Researcher: A methionine on a strand, with more methionines around it, marks the site on our target, a DUF4412 domain-containing protein from Opitutae.

The target sequence is: MKSILRGCAGLGLALVFTTALAGFEGRVSLAIKSGKEKEQVIDYAFKDGVVRLEPKSDEAEGTAMIMNWAKREMLVLIPEQQMYMVMPLKSGPASQAAAPTEPEAKIEKTGETATILGYVCEQYLTNDQDGVTEMWITDQLGHFSGIGTGANPLGGMMGGGRQAAAPSGWEKALESRKGAFPLRVIGRDKRGRETFRLEAKKIEPGALPASLFAPPAGFQKLSMPMMGGLGG

The starting minibinder, 79 residues long, is: MKKMTLEEATIAYLKDAKKFARVYVEFRTAKALLKKYGKQDPKLKKELEALIKKDRKELRRIAAELQEQMKFPYAMLGN

Computed backbone of the complex, before any changes:
């Protein structure tokens, strides 16, 4: 952890301070493209370790997913029907009881910088058996847990398909860097061809109401697997 | 087996959840109508029973898909 932040510069002493890493609060629009597939946009909202995701594609538009690890709950909001689902989140570390032996992927800082959406980003590269991943990471926004982290229950807990059983090298490297906020991630295969791209298109830091992270008033709870009314 | 980003998996899950809710509303409505009007109208009763059967099958299919996408066996189903 880098602990150099504000010191008493007037005294000529270099004071080492441990700073608490604050999570990002605000909104992010993230564009995602895999291979030849159409670009998709997800709007994120973050508050106090809770993440809200809103896809902007026609098929999933109008829905939202809210992940709350402190409560171990995932909410699925379906406003079209004024309904929501509550899914328990499995303990992420407990689901990894077969201890991953794969070391944290090495990332290499290249020294390149760029300003993306007004934030200074440093370029990092990782290599793995699939190719090279280029990441542009800022430390100006706090930690972002919405891109490819091992904490996301949809991809990391059981490996829906064997390929999703463990985070890729760049996902593990990003998860281990506190305060890291990726604004651009580009994956390339061994021939240098782009295989995926994740880019922040808009960032709006700022306080958000707690109500944004709860079911709206009047929504009916839908217990998908426990719906005894499917009988007879 | 297709590799997906977690964001792509989120979108796929939400598509299925939306469809589940639509079919559930139809199923619930059909059951309410059957209860209210089924005794007075044997033809409507038969039609609603067929729709309920169709919707129950579809709801169970989508629920199984949502569970597979999450890979939360008994924790998501309750017991």
């Amino acid at each position: 952890m880098k602990s150099i932040l504000r010191g008493c510069a007037g005294l000529g002493l270099a004071l080492v301070f441990t700073t608490a890493l604050a999570g990002f609060e605000g909104r992010v629009s993230l564009a995602i493209k895999s291979g030849k597939e159409k670009e998709q946009v997800i709007d994120y909202a973050f508050k106090d370790g809770v993440v809200r995701l809103e896809p902007k594609s026609d098929e999933a538009e109008g829905t939202a997913m809210i992940m709350n690890w402190a409560k171990r709950e995932m909410l699925v909001l379906i406003p079209e029907q004024q309904m929501y689902m509550v899914m328990p989140l499995k303990s992420g570390p407990a689901s990894q009881a077969a201890a991953p032996t794969e070391p944290e992927a090495k990332i290499e800082k290249t020294g390149e910088t760029a300003t993306i959406l007004g934030y200074v980003c440093e370029q990092y590269l990782t290599n793995d058996q699939d190719g090279v991943t280029e990441m542009w990471i800022t430390d100006q926004l706090g930690h972002f847990s919405g891109i490819g982290t091992g904490a996301n229950p949809l991809g990391g807990m059981m490996g829906g398909g064997r390929q999703a059983a463990a985070p890729s090298g760049w996902e593990k490297a990003l998860e281990s860097r506190k305060g890291a906020f990726p604004l651009r991630v580009i994956g390339r295969d061994k021939r240098g061809r782009e295989t995926f791209r994740l880019e922040a298109k808009k960032i709006e830091p700022g306080a958000l109401p707690a109500s944004l992270f709860a079911p709206p008033a009047g929504f009916q709870k839908l217990s998908m697997p426990m719906m005894g009314g499917l009988g007879g | 087996m297709k590799k997906m980003t977690l964001e792509e998996a989120t979108i796929a899950y939400l598509k299925d959840a939306k469809k589940f809710a639509r079919v559930y509303v139809e199923f619930r409505t059909a059951k309410a109508l059957l209860k209210k009007y089924g005794k007075q109208d044997p033809k409507l009763k038969k039609e609603l029973e067929a729709l309920i059967k169709k919707d129950r099958k579809e709801l169970r299919r989508i629920a199984a898909e949502l569970q597979e996408q999450m890979k939360f066996p008994y924790a998501m189903l309750g017991n």

Modeller: All the structures and outcomes here come from prediction, and none is measured. Each trial makes substitutions in the best binder so far, the reference, and only improvements are carried forward.

Researcher: What's the binding outcome of tyrosine in place of Leu6?

Modeller: No meaningful predicted shift. In the binder's first helix, either side chain rests against the target's Asn152 and Gly155. Tyrosine also reaches its Glu171, without evident benefit.

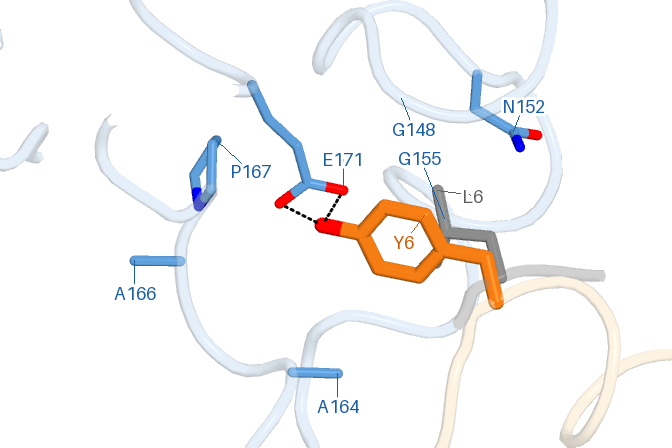
Tyrosine (orange) in place of Leu6 (gray), with target residues in blue, including Asn152, Gly155 and Glu171. Dashes in these pictures mark polar contacts in a single prediction; the text goes by what most predictions agree on, which may be fewer bonds.

Researcher: With leucine in place of Ala63 and histidine in place of Leu66, is binding tighter?

Modeller: No, it is predicted to be weaker. In the second helix, Leu63 only grazes the target, while His66 gives up leucine's packing against target Met224. A polar ring may suit methionine poorly, but the two substitutions aren't separated here.

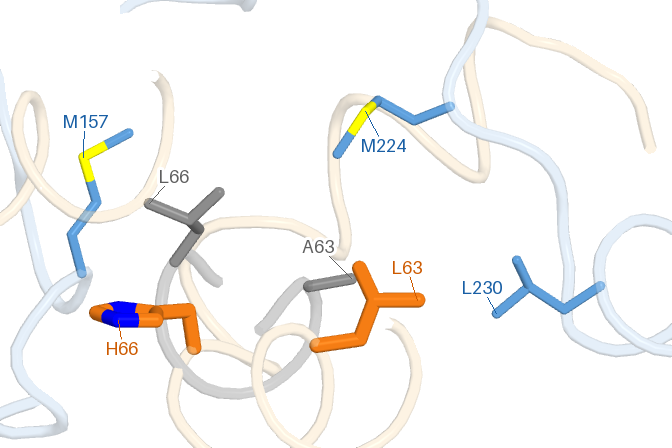
Leucine in place of Ala63 and histidine in place of Leu66, with target Met157, Met224 and Leu230.

Researcher: How do glutamine in place of Glu7 and tyrosine in place of Phe27 affect recognition?

Modeller: Modelled recognition looks essentially the same. Gln7 keeps glutamate's contacts with target Ile32 and Ile42 and its hydrogen bond to target Tyr44, so the charge seems dispensable. Tyr27 trades packing against target Leu230 for a hydrogen bond to its backbone.

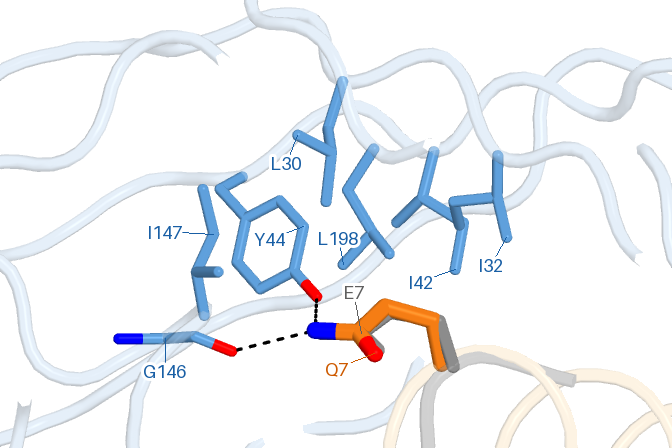
Glutamine in place of Glu7, with target Ile32, Ile42 and Tyr44.

Researcher: What comes of methionine in place of Arg22?

Modeller: A large reduction in predicted binding. Arg22, in the first helix, forms a salt bridge with target Glu80, whereas uncharged methionine merely brushes the neighbouring Gln81. The binder shifts and loses hydrogen bonds from Glu7 and Glu8, suggesting that the bridge helps position the whole helix.

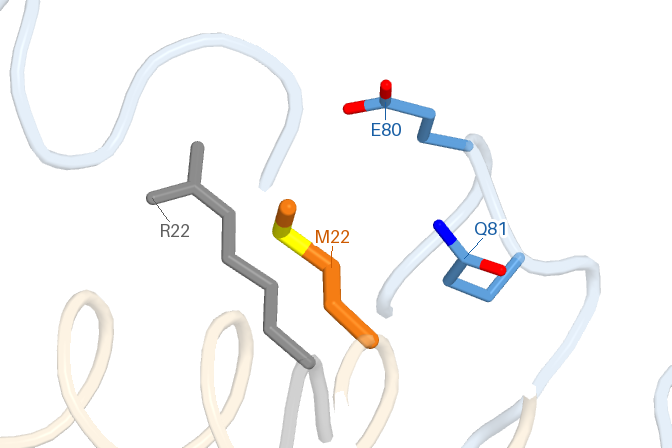
Methionine in place of Arg22, with target Glu80 and Gln81.

Researcher: Does asparagine in place of Met76 tighten binding?

Modeller: No, computed binding is essentially unchanged. The pose moves, but neither side chain makes a lasting target contact from this spot late in the second helix.

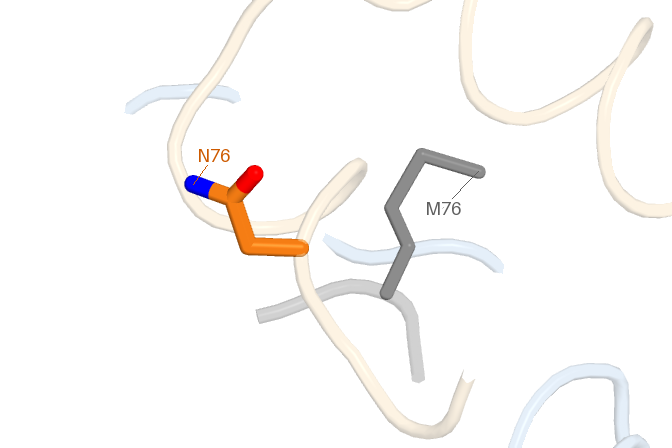
Asparagine in place of Met76, with the old binder laid onto the new pose and no target residue close enough to draw.

Researcher: Can you help me understand the effect of proline in place of Glu7?

Modeller: Predicted recognition improves, and this becomes the reference. Pro7 loses the hydrogen bond to target Tyr44, but keeps the target's Ile32 and Ile42 and adds its Gln40 as the pose adjusts. Since glutamine, paired with another substitution, makes little difference here, removing charge is probably not the whole explanation. Proline is well tolerated in a helix's first turn, and its compact ring may suit the isoleucines.

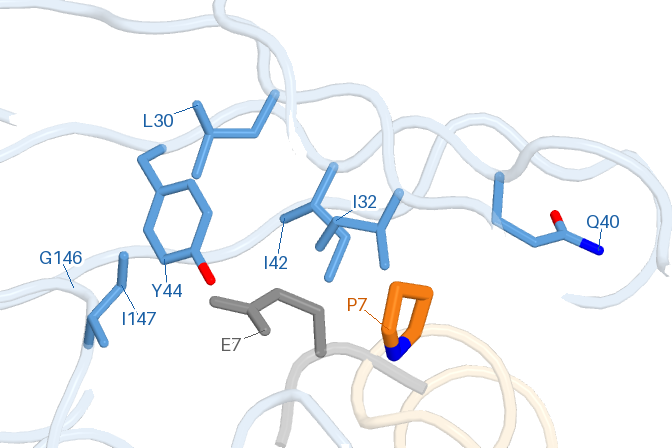
Proline in place of Glu7, with target Ile32, Gln40, Ile42 and Tyr44.

Researcher: What's the outcome of glutamine in place of Arg28 with phenylalanine in place of Leu77?

Modeller: No meaningful shift in predicted binding, so neither is kept. Gln28 drops the hydrogen bond to target Gln220. Near the binder's tail, position 77 leaves target Gln96 for target Gly150 and Glu175, which offer an aromatic ring little hydrophobic surface.

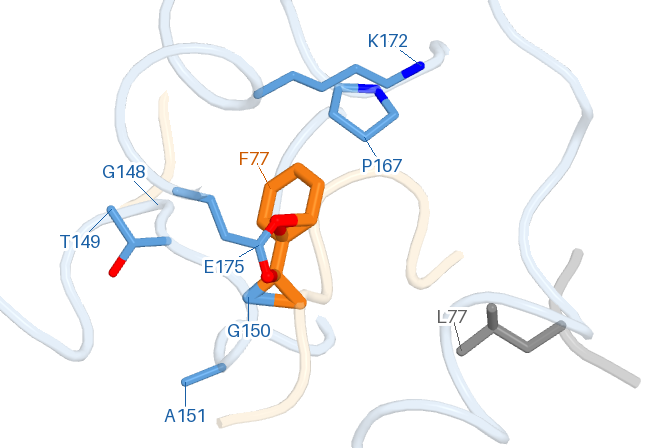
Phenylalanine in place of Leu77, with target Gly150 and Glu175 and the old binder laid onto the new pose.

Researcher: Does the variant with serine in place of Leu14 bind more tightly than the reference?

Modeller: No, predicted binding is far weaker. From the first helix, Leu14 nestles among the target's Pro55, Ala60, Thr63 and Met65. Serine hydrogen-bonds to that threonine but no longer reaches the proline or methionine. The new bond apparently cannot repay the lost hydrophobic packing.

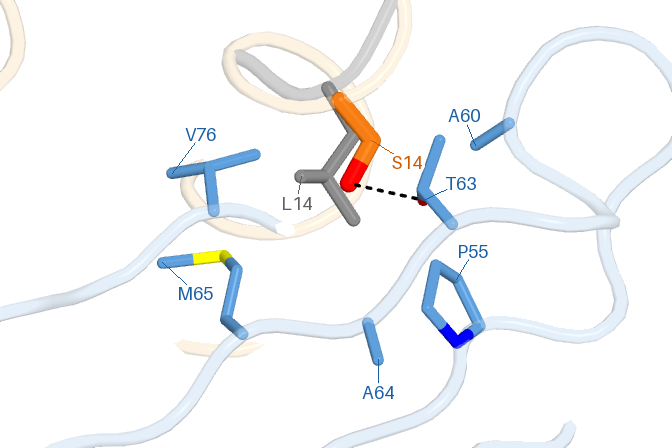
Serine in place of Leu14, with target Pro55, Ala60, Thr63 and Met65.

Researcher: How does recognition respond to tryptophan in place of Thr10?

Modeller: It is predicted to suffer. Thr10, a turn from Leu14, touches target Met65, and tryptophan adds target Leu53 and Met67. However, the binder moves and its Leu6 loses target Leu154. The ring may be too bulky to fit without disturbing the helix.

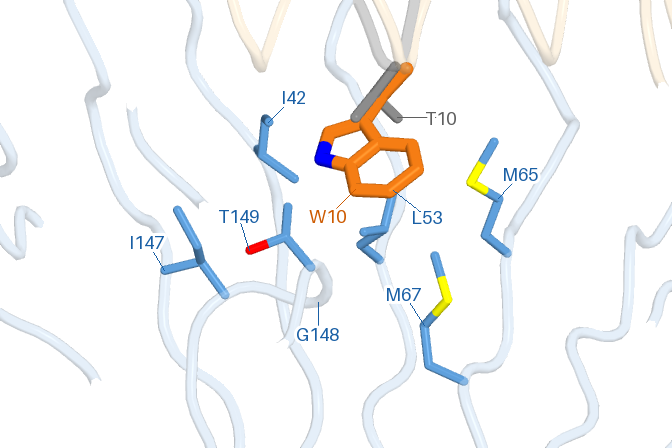
Tryptophan in place of Thr10, with target Leu53, Met65 and Met67.

Researcher: What happens to binding with tyrosine in place of Lys18?

Modeller: A large predicted reduction. Tyrosine keeps lysine's contacts with target Ala60 and Thr63 and adds target Glu59, but the pose changes and binder Lys2 loses its salt bridge to target Glu37. A flexible, positive side chain probably suits the acidic loop beside position 18 better than a rigid ring.

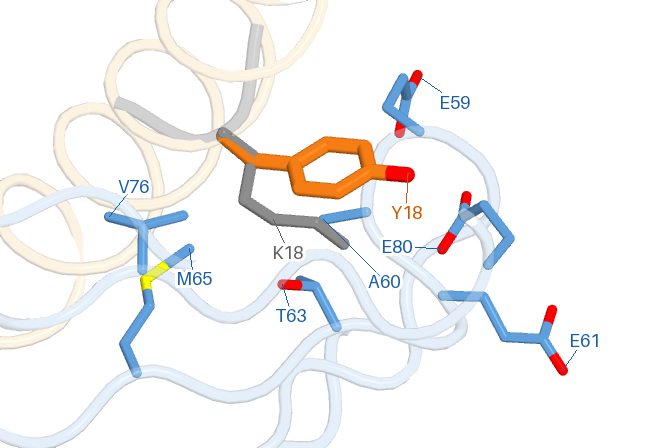
Tyrosine in place of Lys18, with target Glu59, Ala60, Glu61 and Thr63 and the old binder laid onto the new pose.

Researcher: Is binding tighter with leucine in place of Met4?

Modeller: No, it is essentially unchanged in the prediction. This loop residue hydrogen-bonds to target Gly160 backbone to backbone, which either side chain allows.

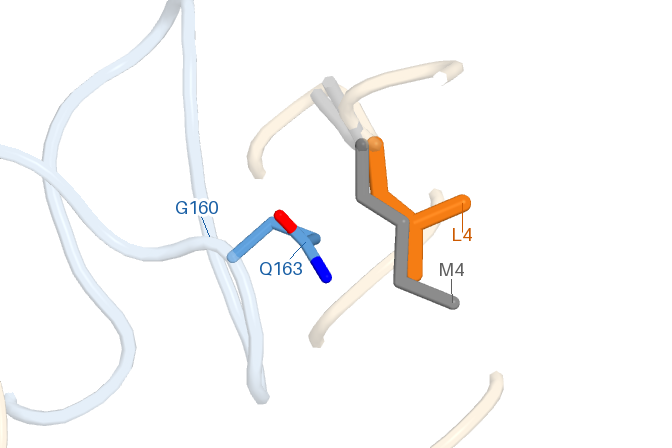
Leucine in place of Met4, with target Gly160 and Gln163.

Researcher: What do phenylalanine in place of Pro73 and phenylalanine in place of Leu77 do for recognition?

Modeller: Modelled recognition improves, and both join Pro7 in the reference. Pro73 has no stable target contact, whereas Phe73 lies against the target's Met65, Met67 and Met74. Position 77 leaves target Gln96 for target Met67, Trp69 and Leu89, and its backbone hydrogen-bonds to target Arg72.

Aromatic rings pack well against methionine's flexible, sulfur-containing side chain, which may explain the gain. Phe77 lands elsewhere and brings no improvement when paired with Gln28, so its fit may depend on Phe73, but neither phenylalanine is tried alone.

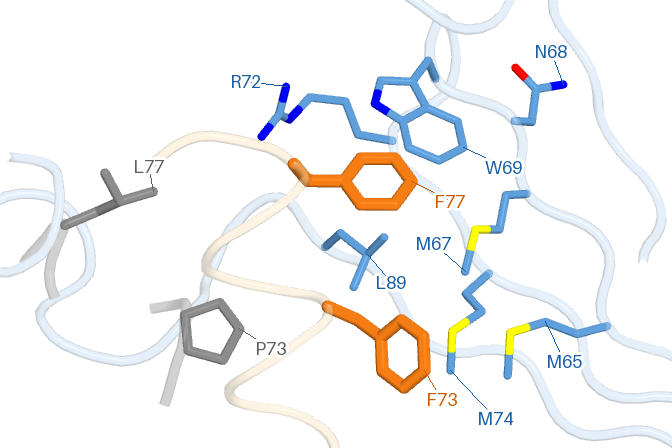
Phenylalanines in place of Pro73 and Leu77, with target Met65, Met67, Trp69, Met74 and Leu89 and the old binder laid onto the new pose.

Researcher: What's the outcome of isoleucine in place of Glu8 and glutamine in place of Arg56?

Modeller: No meaningful shift in computed binding. Ile8 still touches target Ile32 but cannot hydrogen-bond to target Ser34, and Gln56 lets go of the target's Leu230 backbone. Both hydrogen bonds appear expendable.

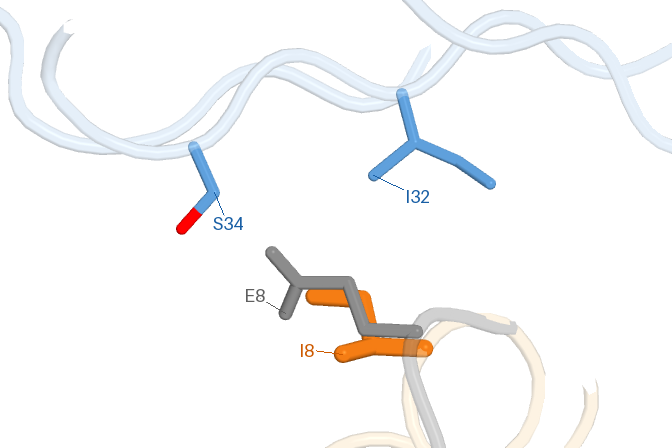
Isoleucine in place of Glu8, with target Ile32 and Ser34.

Researcher: Do methionine in place of Leu14 and leucine in place of Tyr74 give tighter binding?

Modeller: No, weaker binding is expected. Met14 keeps leucine's partners, including target Pro55, Met65 and Val76, while Leu74 holds target Leu89 but loses target Gly92. The binder's Pro7 and Thr10 also slip off target Ile42. Side-chain shape may matter, though neither substitution can be blamed alone.

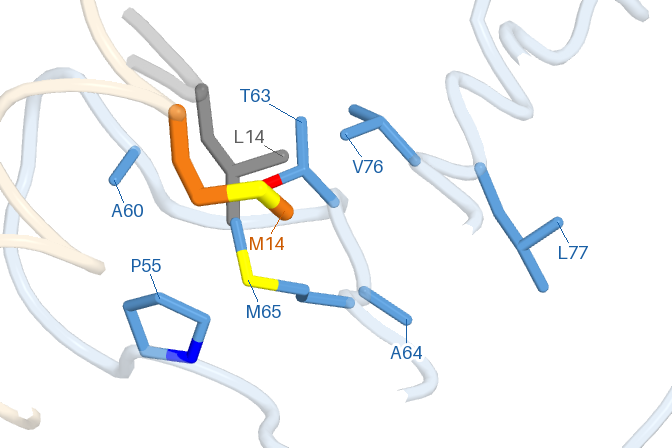
Methionine in place of Leu14, with target Pro55, Thr63, Met65 and Val76.

Researcher: How does glutamine in place of Arg28, by itself, affect recognition?

Modeller: Predicted recognition looks essentially the same. The hydrogen bond to target Gln220 disappears again, so it probably contributes little.

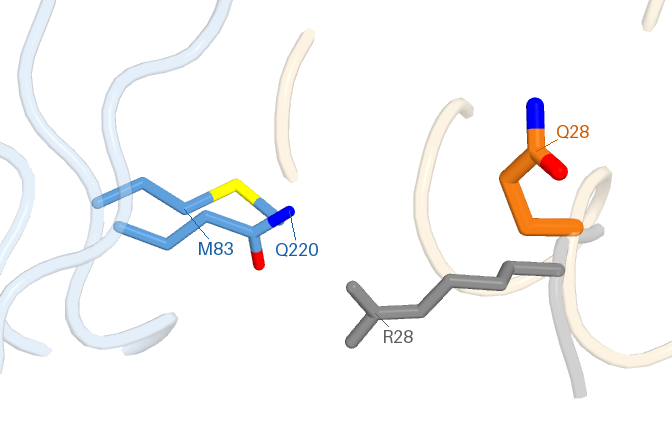
Glutamine in place of Arg28, with target Met83 and Gln220.

Researcher: What results from glycine in place of Lys15 and leucine in place of Ala63?

Modeller: No real change in modelled binding. Gly15 gives up most of lysine's contact with target Glu59 and Ala60, while Leu63 settles against target Met227, which alanine only skims. The effects could be small or could cancel.

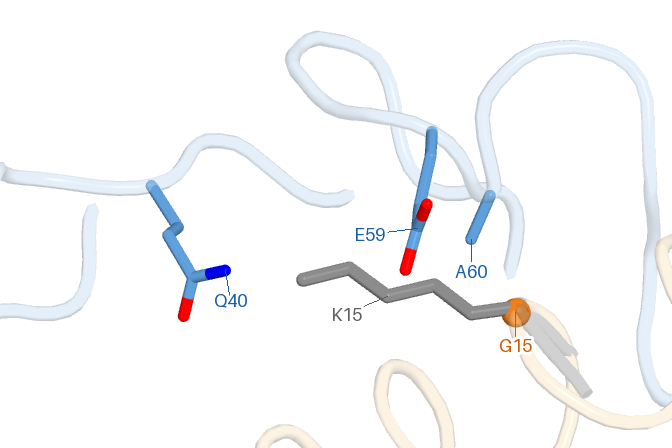
Glycine in place of Lys15, with target Gln40, Glu59 and Ala60.

Researcher: With tyrosine in place of Ala17 and isoleucine in place of Arg28, does the binder hold more tightly?

Modeller: No, predicted binding is weaker, and the reference stands. Ala17 lightly touches the target's Val76, Ile78 and Met85; tyrosine presses on them and on its Leu222, and the pose shifts. Ile28 loses the bond to target Gln220, but glutamine loses that harmlessly. Crowding at position 17 is therefore plausible, though not isolated.

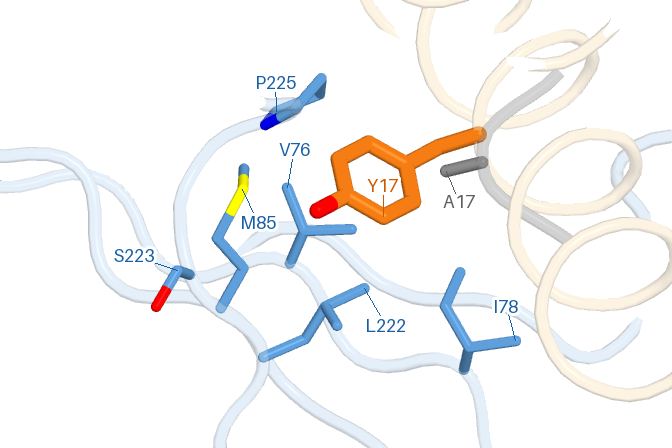
Tyrosine in place of Ala17, with target Val76, Ile78, Met85 and Leu222.

Researcher: Which design is best overall?

Modeller: The one carrying Pro7, Phe73 and Phe77. It is predicted to bind far better than the start, with a confidently modelled interface.

Its sequence is: MKKMTLPEATIAYLKDAKKFARVYVEFRTAKALLKKYGKQDPKLKKELEALIKKDRKELRRIAAELQEQMKFFYAMFGN

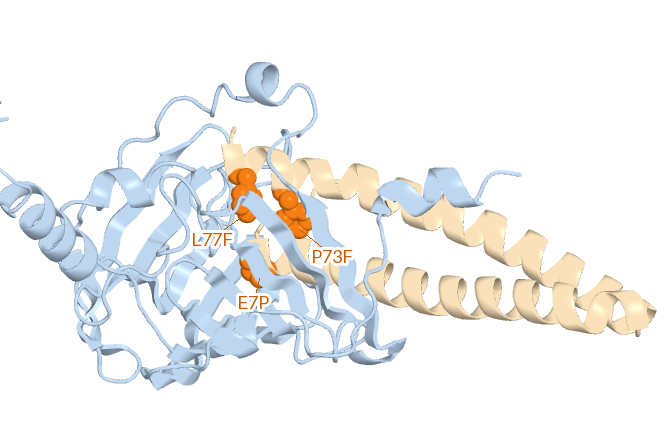
The final complex, with the target pale blue, the binder pale orange and side chains that differ from the start as orange spheres.

Researcher: So what does this target want from a binder?

Modeller: The predictions favor hydrophobic packing across its methionine-rich strands, with positive side chains beside its glutamates. On the binder's first helix, that means leucine at 14, lysine at 18 by the acidic loop, arginine at 22 for target Glu80, and proline at 7 against the target's isoleucines. On the second, they favor phenylalanines together at 73 and 77, and possibly leucine at 66.

They disfavor a small polar residue at 14, methionine at 22, and bulky rings at 10, 18 and probably 17. Hydrogen bonds from 7, 8, 28 and 56 appear optional. Added bulk seems most useful where the second helix has hydrophobic surface left to cover, and risky where the first already lies close.